Fitting a minibinder to the helical surface of a Salvia IST1-like protein

How does a small protein hold on to a surface that is partly oily and partly at home in water? This site on an IST1-like protein from Salvia mixes hydrophobic side chains with arginines and asparagines. Covering the oily groups is generally favorable, but polar groups give up water when buried and need well-placed partners in return.

The target sequence: MGNRQPNCLFGRSPSKTTSKLTTMAKLAVSRIANLKNRHTVNLNIARSDALLLLKEEGHPRLGHALTKAELAIIEQKMLDMYAMIEVYCRLLIERIDVIVDSKECPSDLKEMVASLIFAASRCGGFPELEKIRQMLTSKYGKDFACSAIQIKNNCGVHPKMVSKFSSLPASMEAKENLLKKIAKDNNIAYHTSLNN

The starting binder, 86 residues long: MTEKDRIILFLQDEQEELASQILAISDDDDILDALLAIYEEFVRAMKAADKNWEKNGKKLIKQGKKLLKKAEKLLKKAEKKYKKKK

Predicted complex (target, then binder):
Amino acid sequence: MGNRQPNCLFGRSPSKTTSKLTTMAKLAVSRIANLKNRHTVNLNIARSDALLLLKEEGHPRLGHALTKAELAIIEQKMLDMYAMIEVYCRLLIERIDVIVDSKECPSDLKEMVASLIFAASRCGGFPELEKIRQMLTSKYGKDFACSAIQIKNNCGVHPKMVSKFSSLPASMEAKENLLKKIAKDNNIAYHTSLNN
Amino acid sequence: MTEKDRIILFLQDEQEELASQILAISDDDDILDALLAIYEEFVRAMKAADKNWEKNGKKLIKQGKKLLKKAEKLLKKAEKKYKKKK
């Protein structure tokens, strides 16, 4: 009784590609945890600053509070974006053997692959995700990757990921709704006039 | 921003720099494996301190410094191996 190495008897180790892509995805998940913490700290600061500005009687600096609300909305958008990337990195780890062994991108994994390539093309300063993009591009070809990057018809990129990478500024309504919520949560009357 | 936040963010920057240096060493599986082990130990220490700062905060600072010194030695060793290959 003693051999508990089921697959070792058939002489296969994970390929270098399997190990490298898995390592990149695991390192990416670790970077995302750090990025989420950084953005959460910034989000809390922006909300706290907005609250302090709203505590001033009559809101004489409402314009500054609206600026802090916009910062908070941006930070939350970044958190949502990294949460989606994390889901796809974890799915890549889970389905690594299917990805490495396939010549064509499996239809049930197309969203994950296309979305990671798209996200990597938009994220600067994320070397692990860029390496994942390079490896997936080498695997499935430049045409596949170009389709994802350029958001071509049937590219597979998740529509919410495309939306989260939008650089459109927050609407006045979104900023005011956030300030109203902050005021309500802290028992502060919110004045609707903008006087900056 | 709390003292915990400032210390954690600083060590996260060091962790990210180590990750970038690991990515640059694609040629040396032995040194790469050792650096990945240090990286994973760094991540575990960070998680423990985040979970219980009162108990593990000072431990994180001491352990983090030690791990970064070990990584620096391995990175210098990798640099010397690259020079000898030329």

All structures and outcomes here are computed rather than measured, so every verdict on binding is a prediction from a modeled interface.

At the start, the binder's first helix runs past target Arg38, Asn37, Asn34 and Arg31 to a patch around Met24, while its second helix meets target Thr23, Leu27 and Ser30. Each mutant is compared with the parent sequence, meaning the best design so far. All substitutions are in the binder.

Q: Binder Ile8, in the first helix, only grazes target Asn37. What does Ile8→Gln do?

A: The mutant is predicted to bind far worse. Gln8 finds no lasting partner, and binder Met1 and Leu9 lose their contacts with target Val41 and Arg38. Isoleucine may help seat this end of the helix.

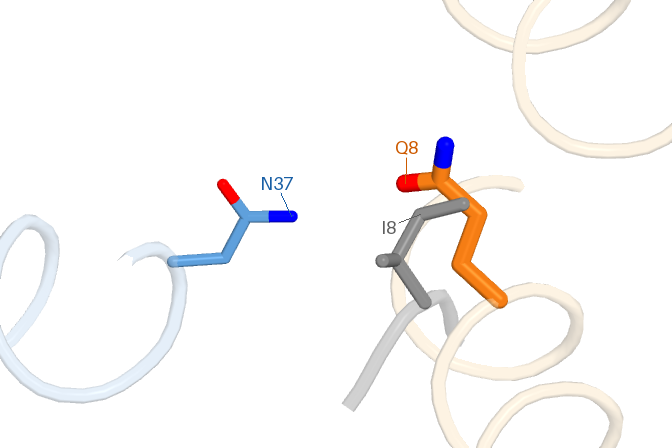
Ile8→Gln beside target Asn37, with the old side chain gray, the new one orange and target residues blue. These views use one predicted model apiece and draw its polar contacts as dashes; the text follows the consensus of the predictions, so the two can differ.

Q: What about Ile8→Leu, which puts an isomer at the same spot near target Asn37?

A: This is predicted to be strongly deleterious. Leu8 makes no stable contact, the binder shifts, and its Met1 and Leu9 again disengage. Hydrophobicity alone seems insufficient, so shape probably matters.

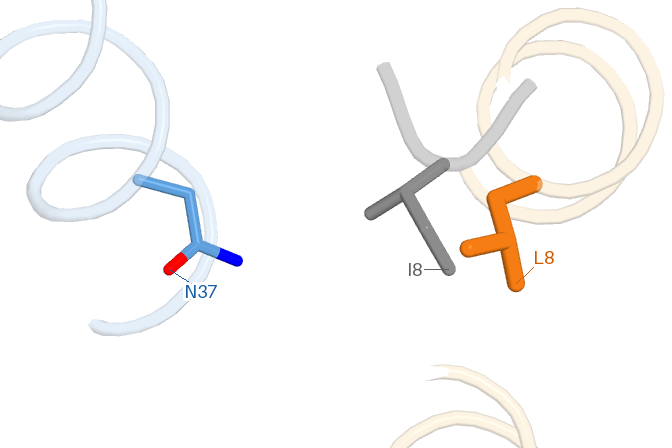
Ile8→Leu near target Asn37.

Q: Binder Gln12 lies against target Asn34 and Asn37 and hydrogen-bonds to both. How does Gln12→Glu fare?

A: It is predicted to be severely damaging. The binder cannot be placed reliably, leaving no new contacts to read. Glutamate has nearly glutamine's shape but trades a hydrogen-bond donor for a negative charge, which plausibly suits these asparagines poorly.

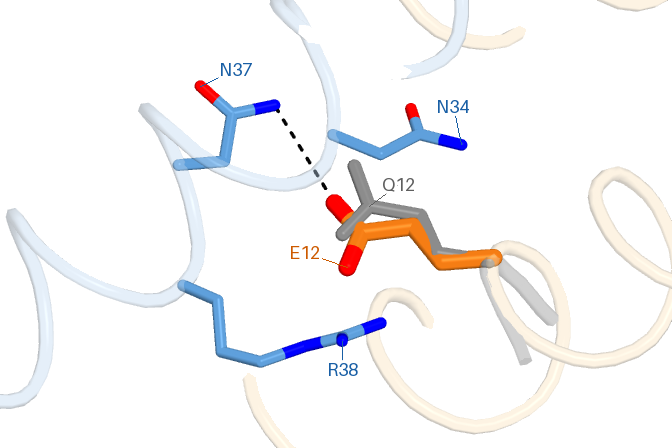
Gln12→Glu with target Asn34, Asn37 and Arg38.

Q: Binder Leu9, in the first helix, rests against target Arg38. What follows from Leu9→Asp?

A: Much worse binding is predicted, and the modeled arrangement is uncertain. An acid might seem a natural partner for arginine, but arginine also has a hydrocarbon stem, which leucine is probably better at covering.

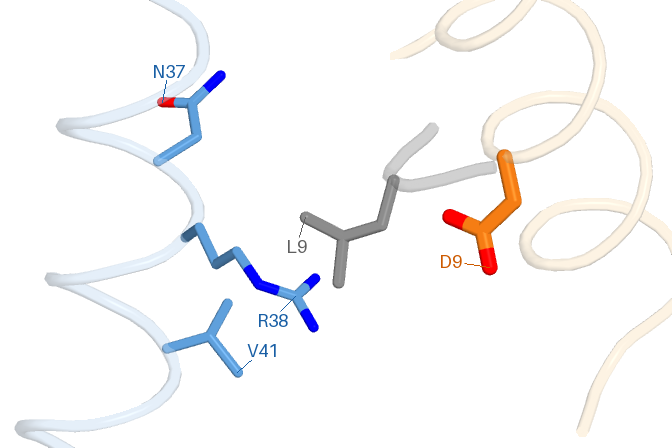
Leu9→Asp with target Asn37, Arg38 and Val41.

Q: Met1, in the loop at the binder's tip, touches target Val41. Does Met1→Ile matter?

A: The substitution is predicted to be neutral and is not kept. Ile1 touches the same valine, suggesting that either hydrophobic side chain can serve.

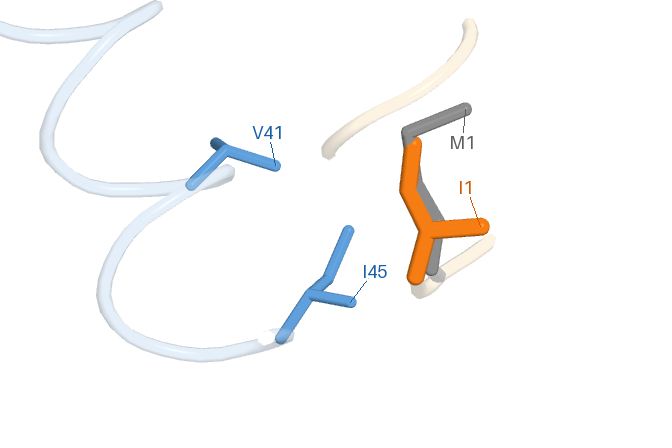
Met1→Ile near target Val41 and Ile45.

Q: Leu9→Glu puts a longer acid where leucine meets target Arg38. What happens?

A: This mutant is predicted to bind far worse. Glu9 forms no lasting salt bridge. The binder moves, picking up target Lys20, Lys26 and Leu27 while its Gln12 lets go of target Asn34. Extra reach apparently cannot replace a nonpolar surface.

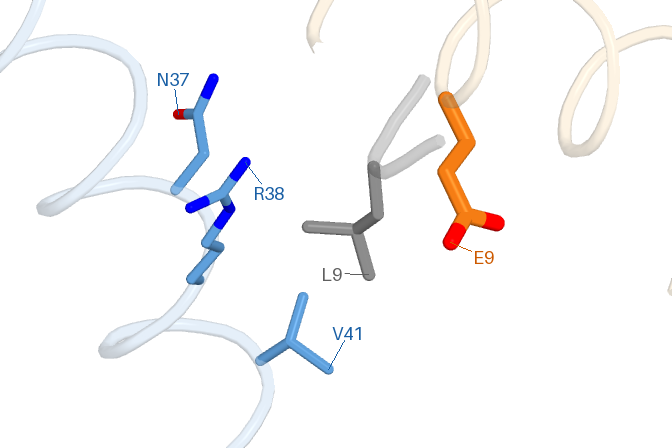
Leu9→Glu with target Asn37, Arg38 and Val41.

Q: And Leu9→Gln, which offers target Arg38 an uncharged polar neighbor?

A: It is predicted to be highly deleterious, with no dependable placement of the binder. Negative charge is therefore unlikely to be the whole problem at this position.

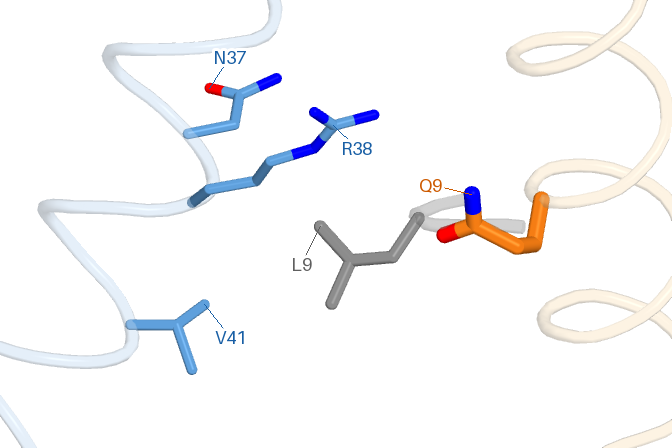
Leu9→Gln with target Asn37, Arg38 and Val41.

Q: Leu9→Pro replaces the same contact with target Arg38 by a small nonpolar ring. How does it compare?

A: Predicted binding is far worse. Pro9 does not engage the target, the binder shifts, and its Gln12 loses the hydrogen bonds to target Asn34 and Asn37. Proline lacks both leucine's reach and a backbone NH, so it may also distort the helix.

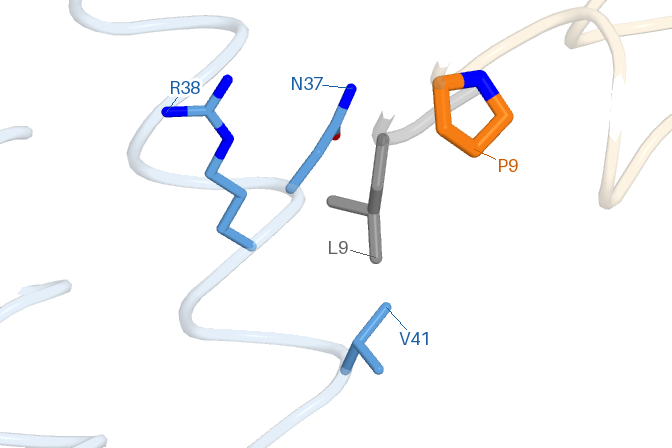
Leu9→Pro with target Asn37, Arg38 and Val41.

Q: Binder Asp5, early in the first helix, brushes target Val41. What is the effect of Asp5→Tyr?

A: The change is predicted to be very damaging. Tyr5 still only skims the valine, while the binder moves and loses its Met1 and Leu9 contacts. The ring seems to add little useful packing.

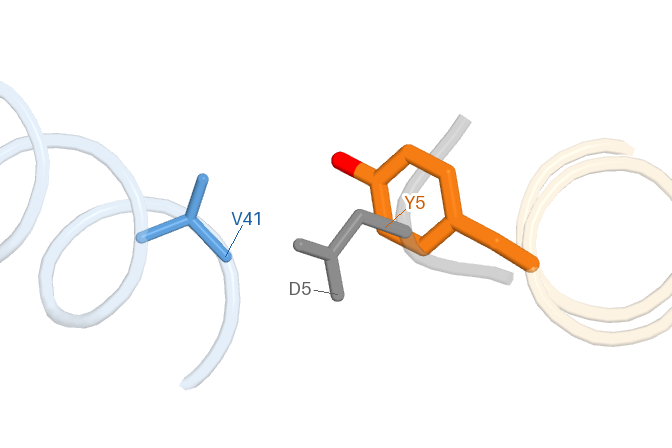
Asp5→Tyr beside target Val41.

Q: Ile8→Ala trims the side chain that lightly touches target Asn37. What results?

A: The mutant is predicted to bind much worse. Ala8 has no steady partner, and the binder repositions, again releasing its Met1 and Leu9 contacts. Every replacement at position 8 shares that loss, which suggests an indirect, supporting role for isoleucine.

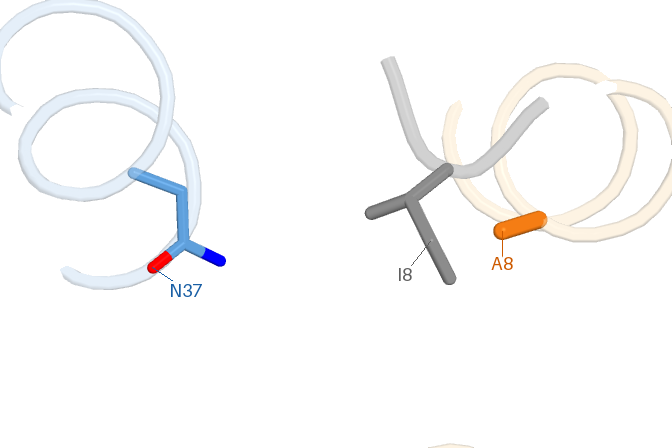
Ile8→Ala near target Asn37.

Q: What if Asp5→Ser puts a small, neutral residue at the edge of target Val41?

A: It is predicted to be deleterious, though less so than tyrosine. Ser5 makes no persistent contact, and binder Met1 and Leu9 come away from the target. Aspartate often stabilizes the start of a helix, a benefit both replacements may reduce.

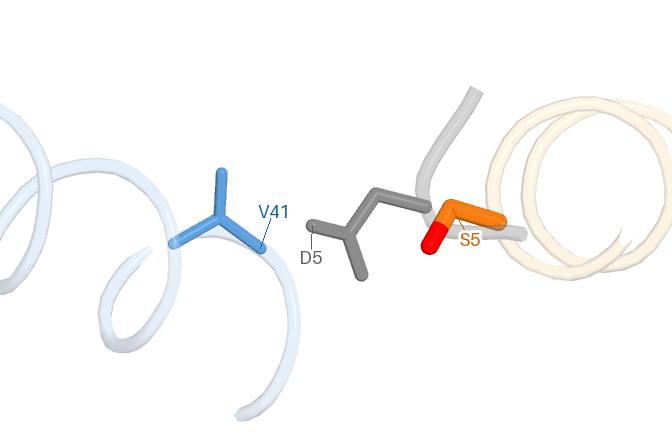
Asp5→Ser beside target Val41.

Q: Binder Glu16, midway along the first helix, forms salt bridges with target Arg31 and Arg38 and a hydrogen bond with Asn34. What does Glu16→Asp do?

A: This mutant is predicted to bind better and becomes the parent sequence. Asp16 gives up the salt bridges but nestles against target Arg31 and Asn34, keeping the Asn34 hydrogen bond and adding a backbone hydrogen bond with Arg31. Binder Ser20 now bonds to Arg31 too. The shorter side chain may let the helices fit together more closely.

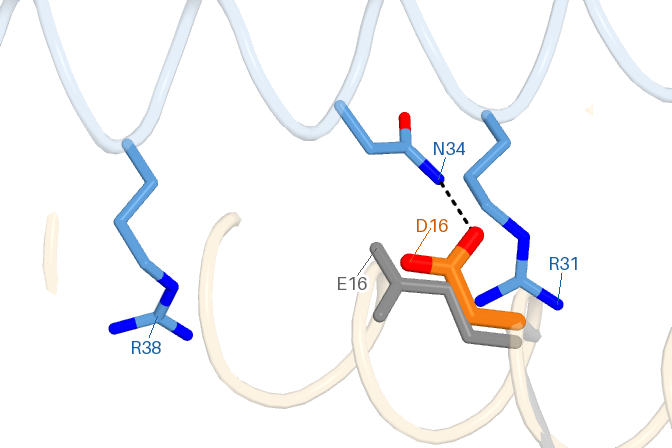
Glu16→Asp with target Arg31, Asn34 and Arg38.

Q: In the new parent sequence, binder Leu9 touches target Arg38 and Val41. How does Leu9→Pro fare here?

A: It is predicted to bind worse. Pro9 holds neither contact, and binder Met1 leaves Val41. The penalty is smaller than before, perhaps because the region around Asp16 steadies the rest of the interface.

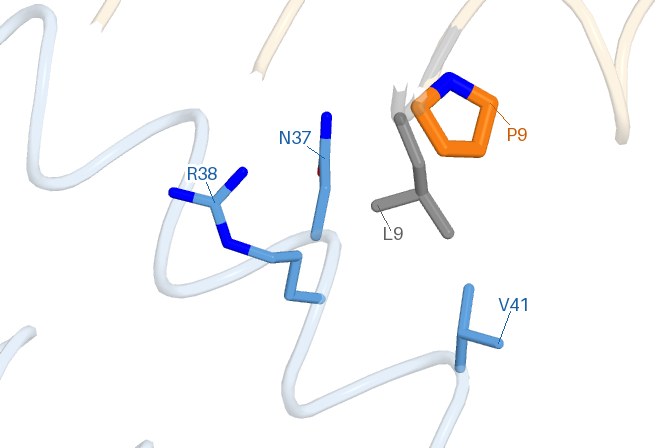
Leu9→Pro with target Asn37, Arg38 and Val41.

Q: Binder Leu23, late in the first helix, sits against target Met24, Pro127 and Glu128. What comes of Leu23→Arg?

A: The substitution is predicted to be strongly damaging. Arg23 touches the same residues, and binder Asp16 even gains a salt bridge to target Arg31, so the contacts alone do not explain it. A likely cost is burying a charge beside methionine and proline without forming a salt bridge to Glu128.

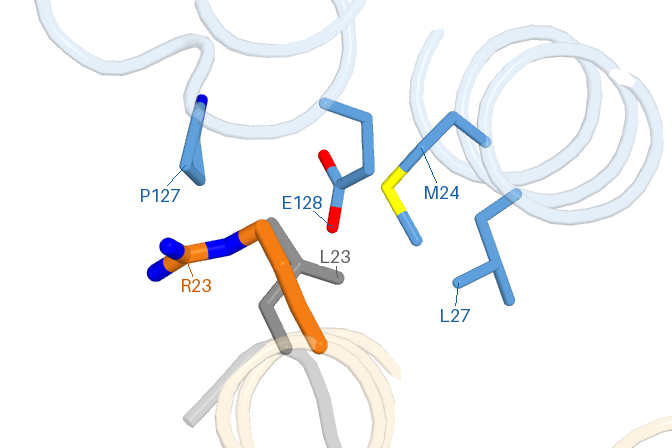
Leu23→Arg with target Met24, Leu27, Pro127 and Glu128.

Q: Binder Asp13, in the first helix, makes a salt bridge with target Arg38. What happens with Asp13→Phe?

A: It is predicted to be tolerated, with essentially no change, and the parent sequence stays. Phe13 has no regular partner, while binder Leu9 adds a contact with target Asn37. The salt bridge may contribute little, or the added packing may offset its loss.

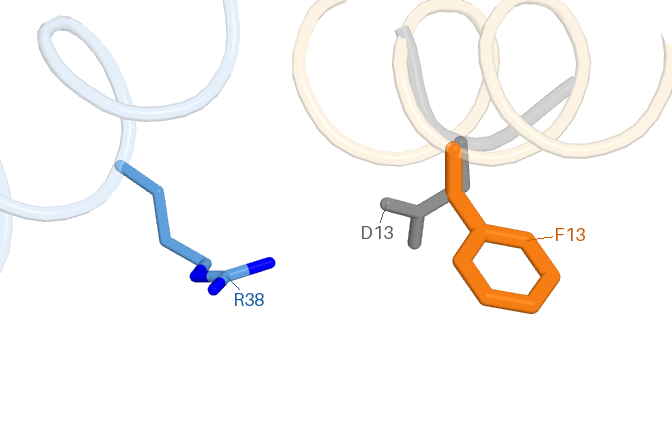
Asp13→Phe near target Arg38.

Q: Binder Ala45, in the second helix, has no sustained contact with the target. How does Ala45→Val compare?

A: It is predicted to be beneficial and joins Asp16 in the parent sequence. Val45 also stays off the target. Binder Leu9 gains target Asn37, but that also happens in the neutral Phe13 mutant, so the contacts leave the gain unexplained. Valine might improve the binder's internal packing.

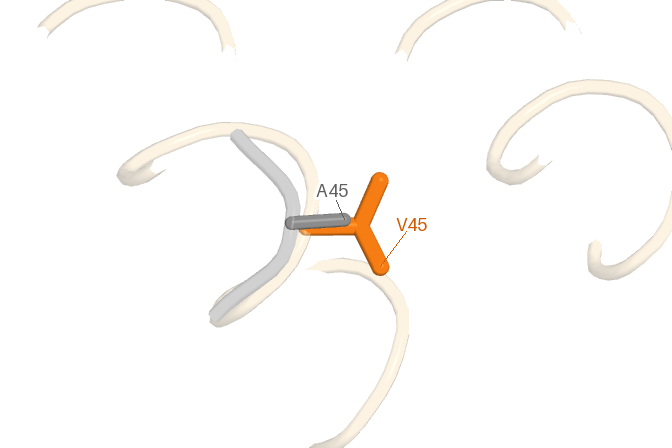
Ala45→Val, with no target residue near enough to draw.

Q: Binder Gln12 still hydrogen-bonds to target Asn34 and Asn37. What does Gln12→Lys do?

A: Far worse binding is predicted. Lys12 touches Asn34 and makes a backbone hydrogen bond with it but loses Asn37, and binder Gln15 loses its own bond to Asn34. Together with the glutamate mutant, this suggests a need for a neutral amide that both donates and accepts hydrogen bonds.

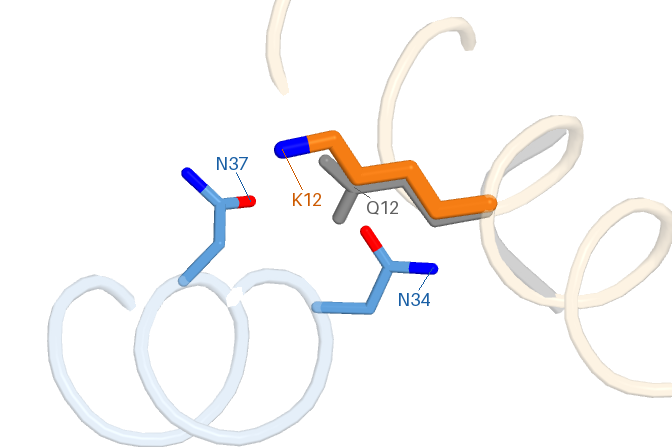
Gln12→Lys with target Asn34 and Asn37.

Q: Binder Asp50, in the second helix, has no steady partner on the target. What about Asp50→Gly?

A: The change is predicted to be neutral and is not carried forward. Gly50 likewise makes no lasting contact, and any added flexibility seems not to reach the interface.

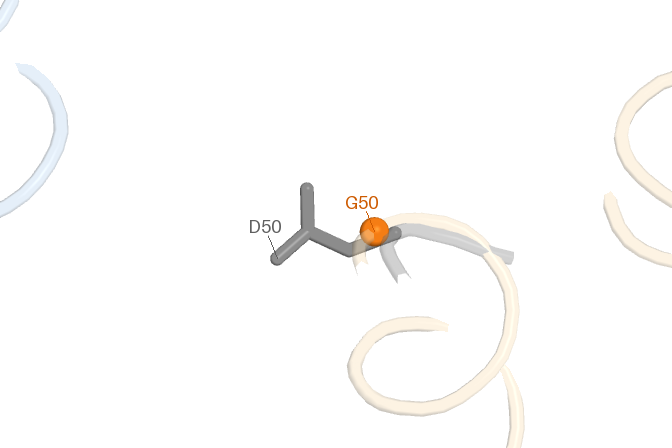
Asp50→Gly, with no target residue close enough to show.

The best design overall is Glu16→Asp/Ala45→Val, which is predicted to bind far better than the start and has a confidently modeled interface.

Its sequence: MTEKDRIILFLQDEQDELASQILAISDDDDILDALLAIYEEFVRVMKAADKNWEKNGKKLIKQGKKLLKKAEKLLKKAEKKYKKKK

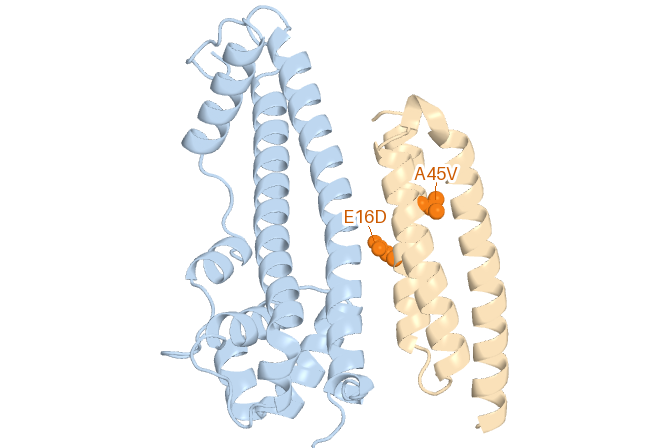
The final complex, with the target pale blue, the binder pale orange and the side chains from Glu16→Asp/Ala45→Val as orange spheres.

So what does this target want? At the polar center, the predictions favor close-fitting hydrogen-bond partners: binder Gln12 for target Asn34 and Asn37, and the short Asp16 for target Arg31 and Asn34, supported by binder Gln15 and Ser20. On either side they favor hydrophobic side chains, with binder Leu9 against target Asn37, Arg38 and Val41, and binder Leu23 against the Met24 patch. Binder Leu36 and Tyr39 cover target Thr23, Leu27 and Ser30, though no mutant tests them.

The predictions also favor binder Asp5, Ile8 and Val45, probably for largely indirect reasons, and allow some latitude at positions 1, 13 and 50. They argue against a charge at position 12, arginine at 23, and polar residues or proline at 9, even where a nearby target charge seems to invite a salt bridge.